Designing a minibinder against a halobacterial PadR regulator

The target is a PadR family transcriptional regulator from Halobacteria, possibly just one domain of it.

Target sequence: MATFTGFQRDQLMVIAGLDNPSGQALKEDLEKEYDSEINHGRLYPNLDTLVYSGFVEKGTIDRRTNSHQITEEGRSALTDHLEWEQQYF

Starting minibinder: MTYFEKVIAIAKELGYTVTEDEIDPELNVEAADITTKRDDGRYRLVWLQVRIDKETIVLGSSEYSDEEPKNLEDPESETVNTLEELEAFLRQ

A model of the two together, with the target as the first chain:
Amino acid sequence: MATFTGFQRDQLMVIAGLDNPSGQALKEDLEKEYDSEINHGRLYPNLDTLVYSGFVEKGTIDRRTNSHQITEEGRSALTDHLEWEQQYF
Amino acid sequence: MTYFEKVIAIAKELGYTVTEDEIDPELNVEAADITTKRDDGRYRLVWLQVRIDKETIVLGSSEYSDEEPKNLEDPESETVNTLEELEAFLRQ
């Protein structure tokens, strides 16, 4: 069973590497890697799926901005995926 | 006419312009960013996602102006299940 999509995995990886990023910070890092714009209608519902699945915990930076932190469950799921990929390199 | 096309037609009738759209094939959804200028001169950005095989719309909004930079983070999304609920949201 798929744990997350490729886009969601990329979101989770960036979140794990940043210090409690906002959704905007996540978007900017992904756009830099993709060399293209990512619309909000793709970004936020996928991010909410990660929160609902228990892989990301939503917090607050200020009244207008949320923060996102990878959970132990999210880190474990991501690590399992990376170990699977390692078998082919 | 697809359900997504109906959604966009309603948004345009209400004065919104589509600024970006794309399909997410992994989630079987079509997503759009739409914008309008309010009477007070502020802009409203609405982001939305339509499930291609369902009549479910996930959406949220942010407001900005030339003096107050766009806050592109919307901390909460909302699900609406009818075009009437969509219209009510877009009229806010």

All structures and binding outcomes here are computer predictions, not measurements.

1. P69R, in a binder loop, makes no real difference to predicted binding. The model cannot place the binder reliably with either proline or arginine, so there are no contacts to compare. The starting design remains the parent.

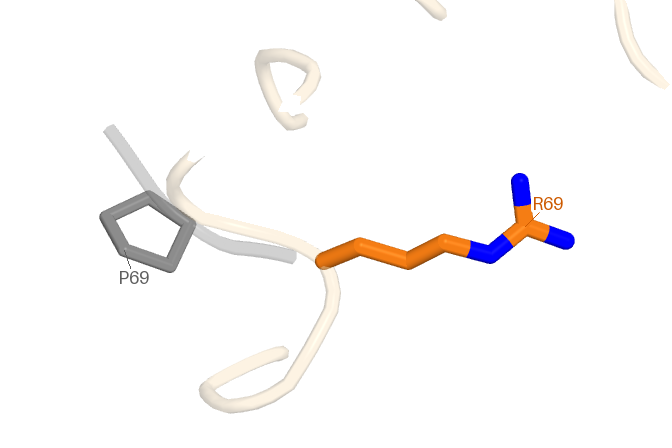
P69R, with the old binder laid onto the new pose and no target residue near enough to draw; close-ups show old side chains in gray, new ones in orange and target residues in blue. In every panel, a dashed line is a polar contact in that particular model; the discussion ignores those that don't recur across predictions.

2. L45R is a predicted loss. It puts a long, charged side chain in place of a hydrophobic one on the binder's third strand. Neither version docks convincingly, so contacts cannot explain the drop. The swap is discarded.

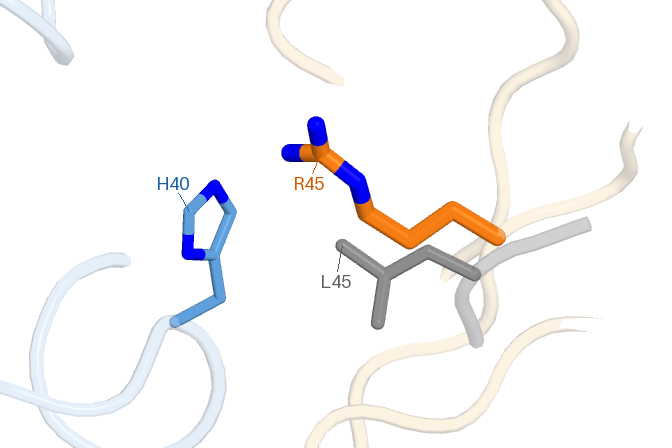
L45R, shown with target His40.

3. With E26Q and Q49W, the mutant is less likely to bind, by the model. One swap removes a loop charge and the other adds a bulky ring to the third strand. The binding mode stays uncertain, and neither is kept.

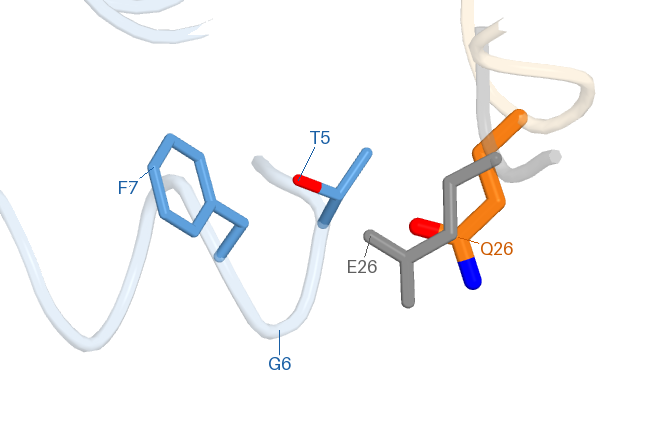
E26Q, shown with target Thr5, Gly6 and Phe7.

4. E26D plus L72I leaves the prediction about where it was. Both are conservative loop swaps, one shortening an acid and the other moving a hydrophobic branch. No dependable pose emerges, and the parent stays.

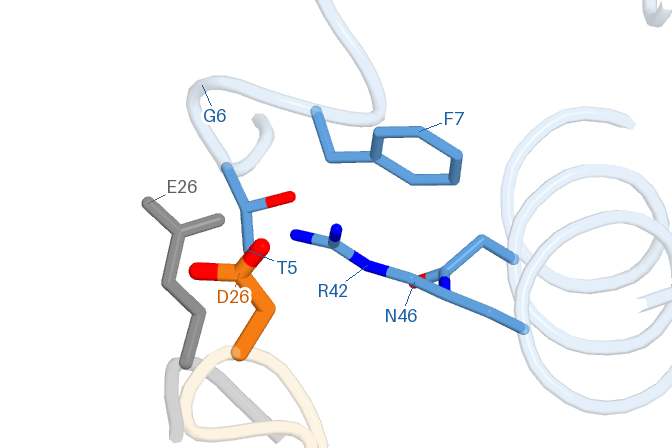
E26D, shown with target Thr5, Gly6, Phe7, Arg42 and Asn46.

5. E20S and E22V together are computed to be roughly neutral. Removing two acids from the binder's first strand does not settle it onto the target, and the pair is set aside.

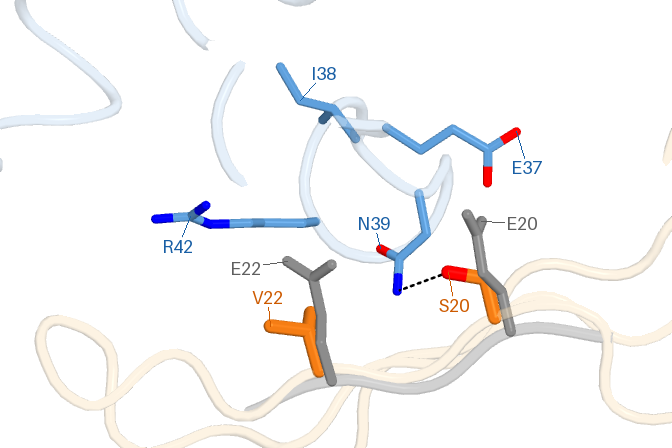
E20S and E22V, shown with target Glu37, Ile38, Asn39 and Arg42.

6. Combining E20S, L48M and E73A gives a predicted gain, and the binder now has a credible pose. Its Ser20 hydrogen bonds to target Asn39, its Met48 on the third strand grazes target Gly41, and its loop residue Ala73 rests against target Arg64. E20S did not achieve this alongside E22V, so the credit goes to the combination. This mutant becomes the parent.

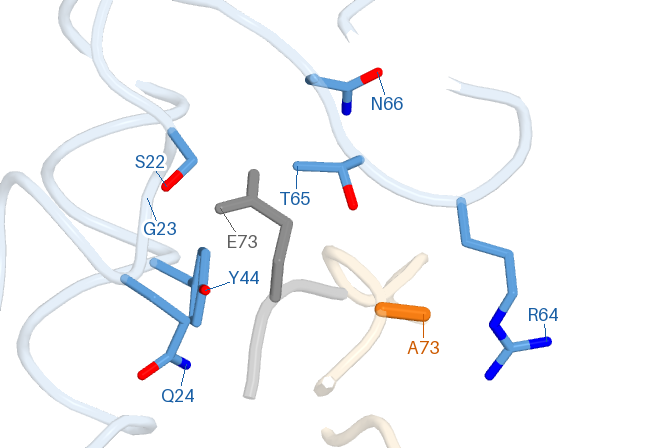
E73A, shown with target residues including Tyr44, Arg64, Thr65 and Asn66.

7. A32V with D74E is favored by the calculation. On the binder's second strand, Val32 adds only a light touch on target Gly41 to an equally light one on Asn39. In the loop, Asp74 hydrogen bonded to target Tyr44 and the Asn66 backbone. Glu74 keeps the Asn66 bond and a backbone pairing with target Arg64, reaches the backbone of Gly23 and Gln24, and lies against Tyr44 and Thr65.

The extra methylene plausibly lets the carboxylate reach more backbone NH groups, though the swap is not tested alone. Binder Ser20 and Leu27 also gain packing on target Asn39 and Thr5, respectively. Both swaps carry forward.

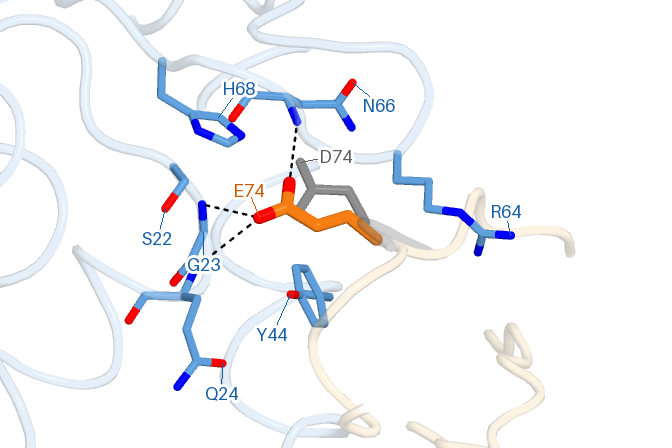
D74E, shown with target residues including Gly23, Gln24, Tyr44, Arg64 and Asn66.

8. The mutant carrying A31G and W47P is more likely to bind, by the model, although both strand residues give up contacts. Gly31 keeps the backbone hydrogen bond to target Asn39 but loses alanine's packing on Gly41 and Arg42. Trp47 covered target His40, Gly41, Tyr44 and Pro45, whereas Pro47 meets only His40.

Elsewhere, binder Glu22 gains a salt bridge to target Arg42, and binder Glu63 and Ser77 gain backbone hydrogen bonds to target Arg64 and Asp48, respectively. Less bulk may let the sheet sit better against the target helix. This is the new parent.

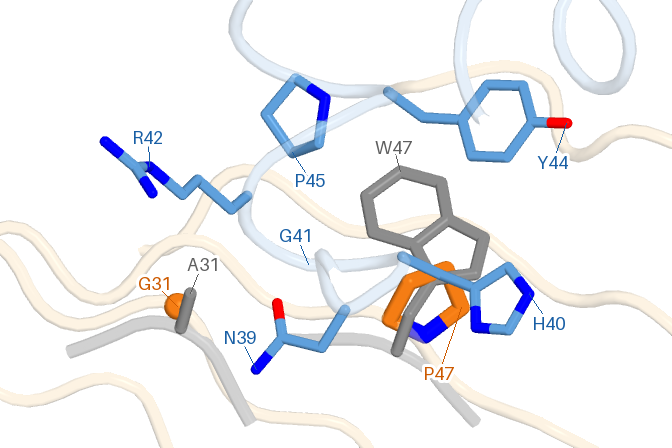
W47P and A31G, shown with target Asn39, His40, Gly41, Arg42, Tyr44 and Pro45.

9. E22A with L72F is computed to be unfavorable. Binder Glu22 had a salt bridge to target Arg42 and a hydrogen bond to the Asn39 backbone, while alanine only brushes Asn39. Binder Phe72 keeps leucine's contact with target His40 and adds Tyr44. Losing the acid's polar bonds is the likelier cause, and the parent is retained.

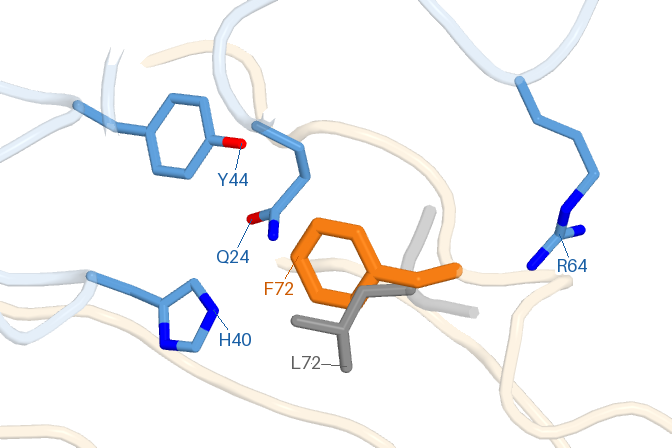
L72F, shown with target Gln24, His40, Tyr44 and Arg64.

10. R42E, L45Q and E74I bring a large predicted loss, and the model can no longer place the binder reliably. The binder's own Arg42 sat near the like charge of target Arg64, so reversing it could seem helpful. However, binder Leu45 packed against target His40, and isoleucine cannot make Glu74's side-chain hydrogen bonds to the backbone of target Gly23, Gln24 and Asn66. Any of the three may contribute, and all are dropped.

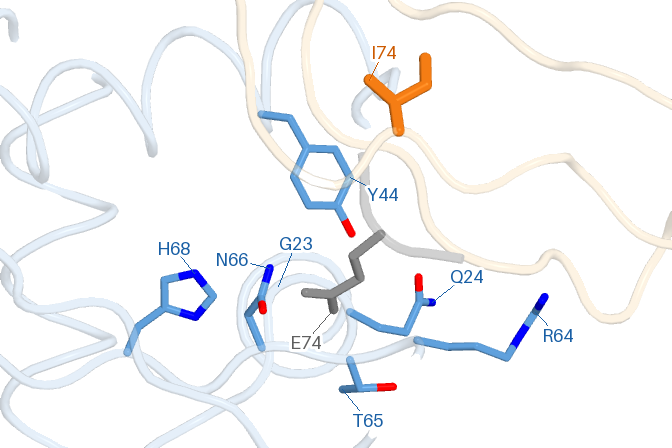
E74I laid onto the parent's pose, shown with target residues including Gly23, Gln24, Arg64 and Asn66.

11. V32E, D33N and L72F are strongly disfavored by the calculation. On the second strand, binder Asp33 hydrogen bonded to target His40 and to the backbone of His40 and Gly41, while Asn33 merely leans on His40. Binder Glu32 hardly meets the target, and Phe72 contacts His40 as leucine did.

Binder residues 20, 22 and 31 also lose contacts with target Asn39, and new hydrogen bonds elsewhere do not compensate. A carboxylate suits the exposed NH groups at the start of a helix, so D33N is a reasonable but unproven suspect. None of the swaps is kept.

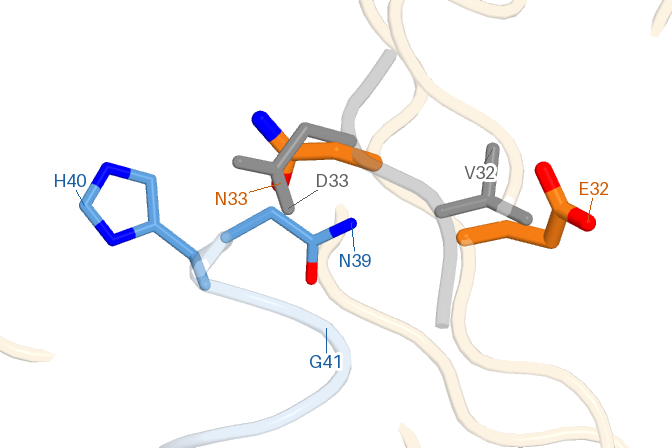
D33N and V32E, shown with target Asn39, His40 and Gly41.

12. The loop swaps D39P and S77R make binding less likely, by the model. Binder position 39 has no lasting target contact either way. Arg77 trades serine's hydrogen bonds to target Asp48 for a salt bridge and packs against Tyr44, but it also approaches the positive charge of target Lys58. That repulsion, or proline's constraint on the loop, may outweigh the bridge. The parent is unchanged.

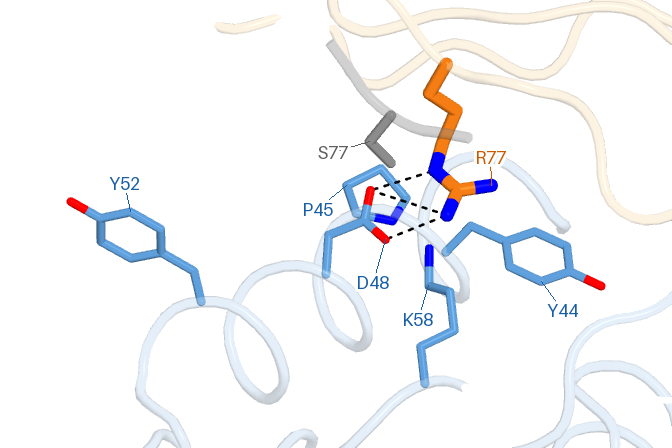
S77R, shown with target Tyr44, Pro45, Asp48, Tyr52 and Lys58.

13. S77L on its own is a predicted gain. Binder Leu77 gives up serine's hydrogen bonds to target Asp48 and instead lies across Tyr44, Pro45 and Asp48. The two rings offer a nonpolar surface that probably suits leucine better than a small polar or long charged residue. The binder's Glu63 and Glu74 lose their hydrogen bonds to target Arg64 and Gln24, respectively, but this also happened in mutant 12, so it does not explain the difference. Leu77 joins the parent.

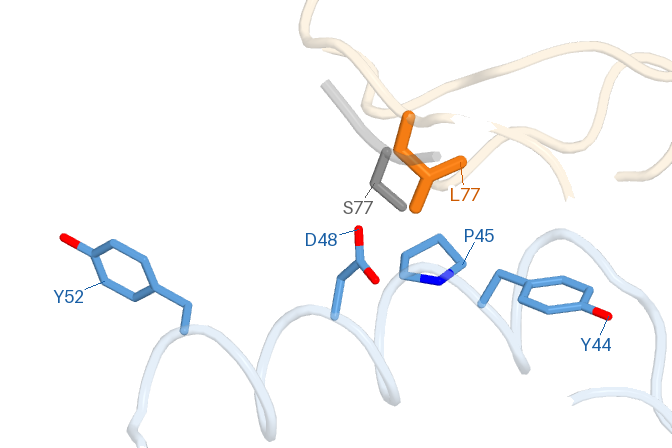
S77L, shown with target Tyr44, Pro45, Asp48 and Tyr52.

14. D21I is computed to be favorable and is carried forward. Both the old and new residue only skim target Asn39, so the contacts do not account for it. Isoleucine's preference for beta structure might steady the binder's first strand.

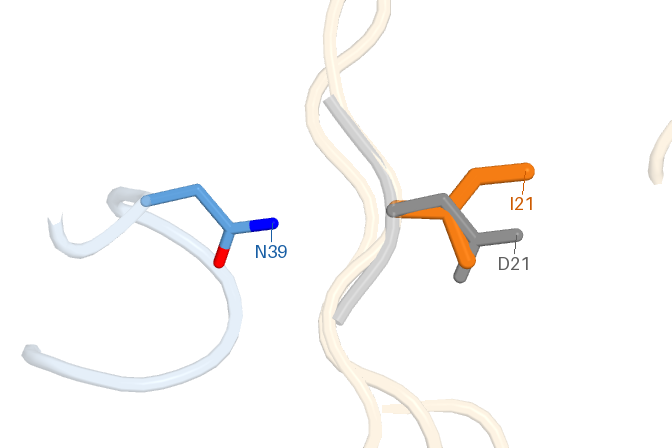
D21I, shown with target Asn39.

15. Together, Q49L, E68N and K70D are disfavored by the calculation. Binder Leu49 sits against target Pro45 as glutamine did, and loop positions 68 and 70 make no persistent contact before or after. Binder Glu22 gains some packing, but binder Asp24 loses its packing on target Arg42 and its hydrogen bond to Asn46, suggesting an indirect cost. The parent stays.

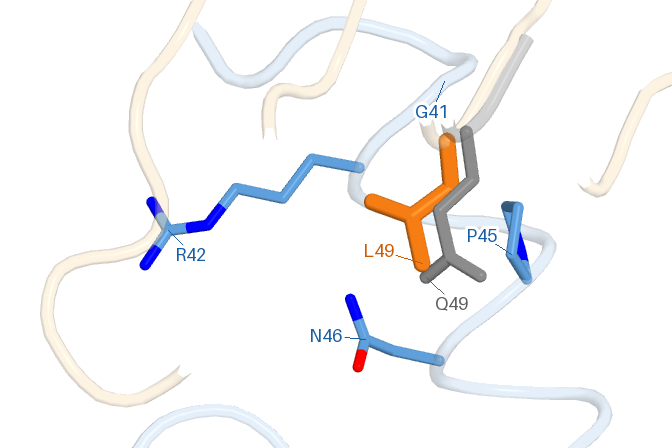
Q49L, shown with target Gly41, Arg42, Pro45 and Asn46.

16. A predicted loss also follows from E22V, E68N and K70D. Binder Val22 packs against target Asn39 but forfeits the hydrogen bond to its backbone and the salt bridge to target Arg42. Binder Ser20 gains a hydrogen bond to target Glu37, and the two loop positions still have no stable partner. As in mutant 9, removing Glu22 from a docked binder looks costly, although the loop swaps could share the blame. All three are discarded.

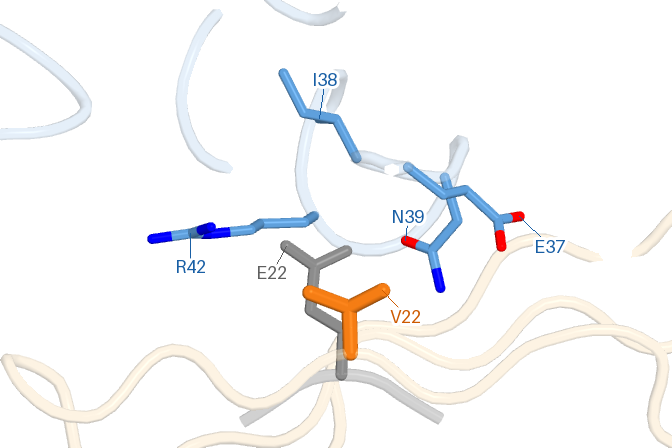
E22V, shown with target Glu37, Ile38, Asn39 and Arg42.

17. Q49L alone is computed to be unfavorable. Its contact with target Pro45 persists, yet binder Asp24 again loses its packing on target Arg42 and its hydrogen bond to Asn46. This swap is therefore enough to cause the disturbance seen in mutant 15. Glutamine may help organize that polar patch in a way leucine cannot, and it is retained.

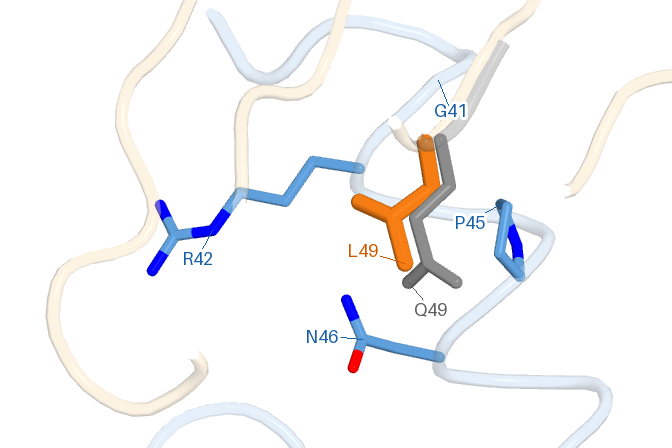
Q49L, shown with target Gly41, Arg42, Pro45 and Asn46.

The best design is mutant 14, which carries E20S, D21I, A31G, A32V, W47P, L48M, E73A, D74E and S77L. It has a confidently modelled interface and is predicted to be far more likely to bind than the starting design.

Final sequence: MTYFEKVIAIAKELGYTVTSIEIDPELNVEGVDITTKRDDGRYRLVPMQVRIDKETIVLGSSEYSDEEPKNLAEPELETVNTLEELEAFLRQ

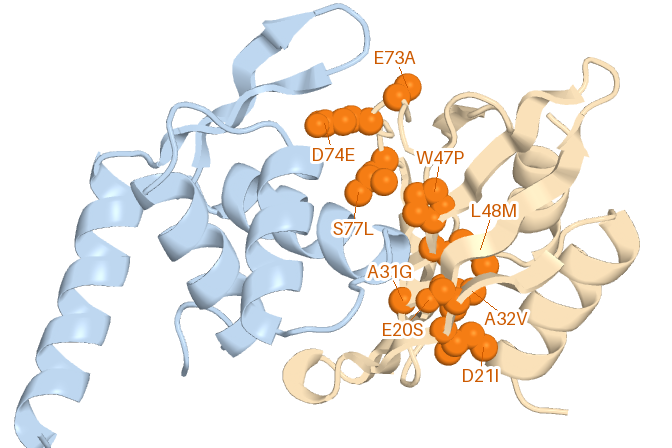
The final complex, with the target in pale blue, the binder in pale orange and side chains that differ from the start as orange spheres.

Against this target, the predictions favor a binder sheet that meets Asn39 and the following helix with well-placed polar groups. That means binder Ser20 beside target Asn39, acids at 22 and 24 pairing with target Arg42, and Asp33 bonding to target His40 and Gly41. Nearby, they favor the compact Gly31 and Pro47 as a pair, with Leu45 against target His40 and Gln49 against Pro45. Binder Glu26 and Leu27 extend the contact to target Thr5.

In the binder's long loop, the model favors Ala73 against target Arg64, Glu74 reaching the backbone of target Gly23 and Asn66, and hydrophobic Leu77 over target Tyr44 and Pro45. Isoleucine at binder position 21 is also favored, despite minimal contact.

The calculations argue against leucine at binder position 49. They also argue against removing the acids at 22, 33 or 74 and against arginine at 77, though those swaps were only tested alongside others.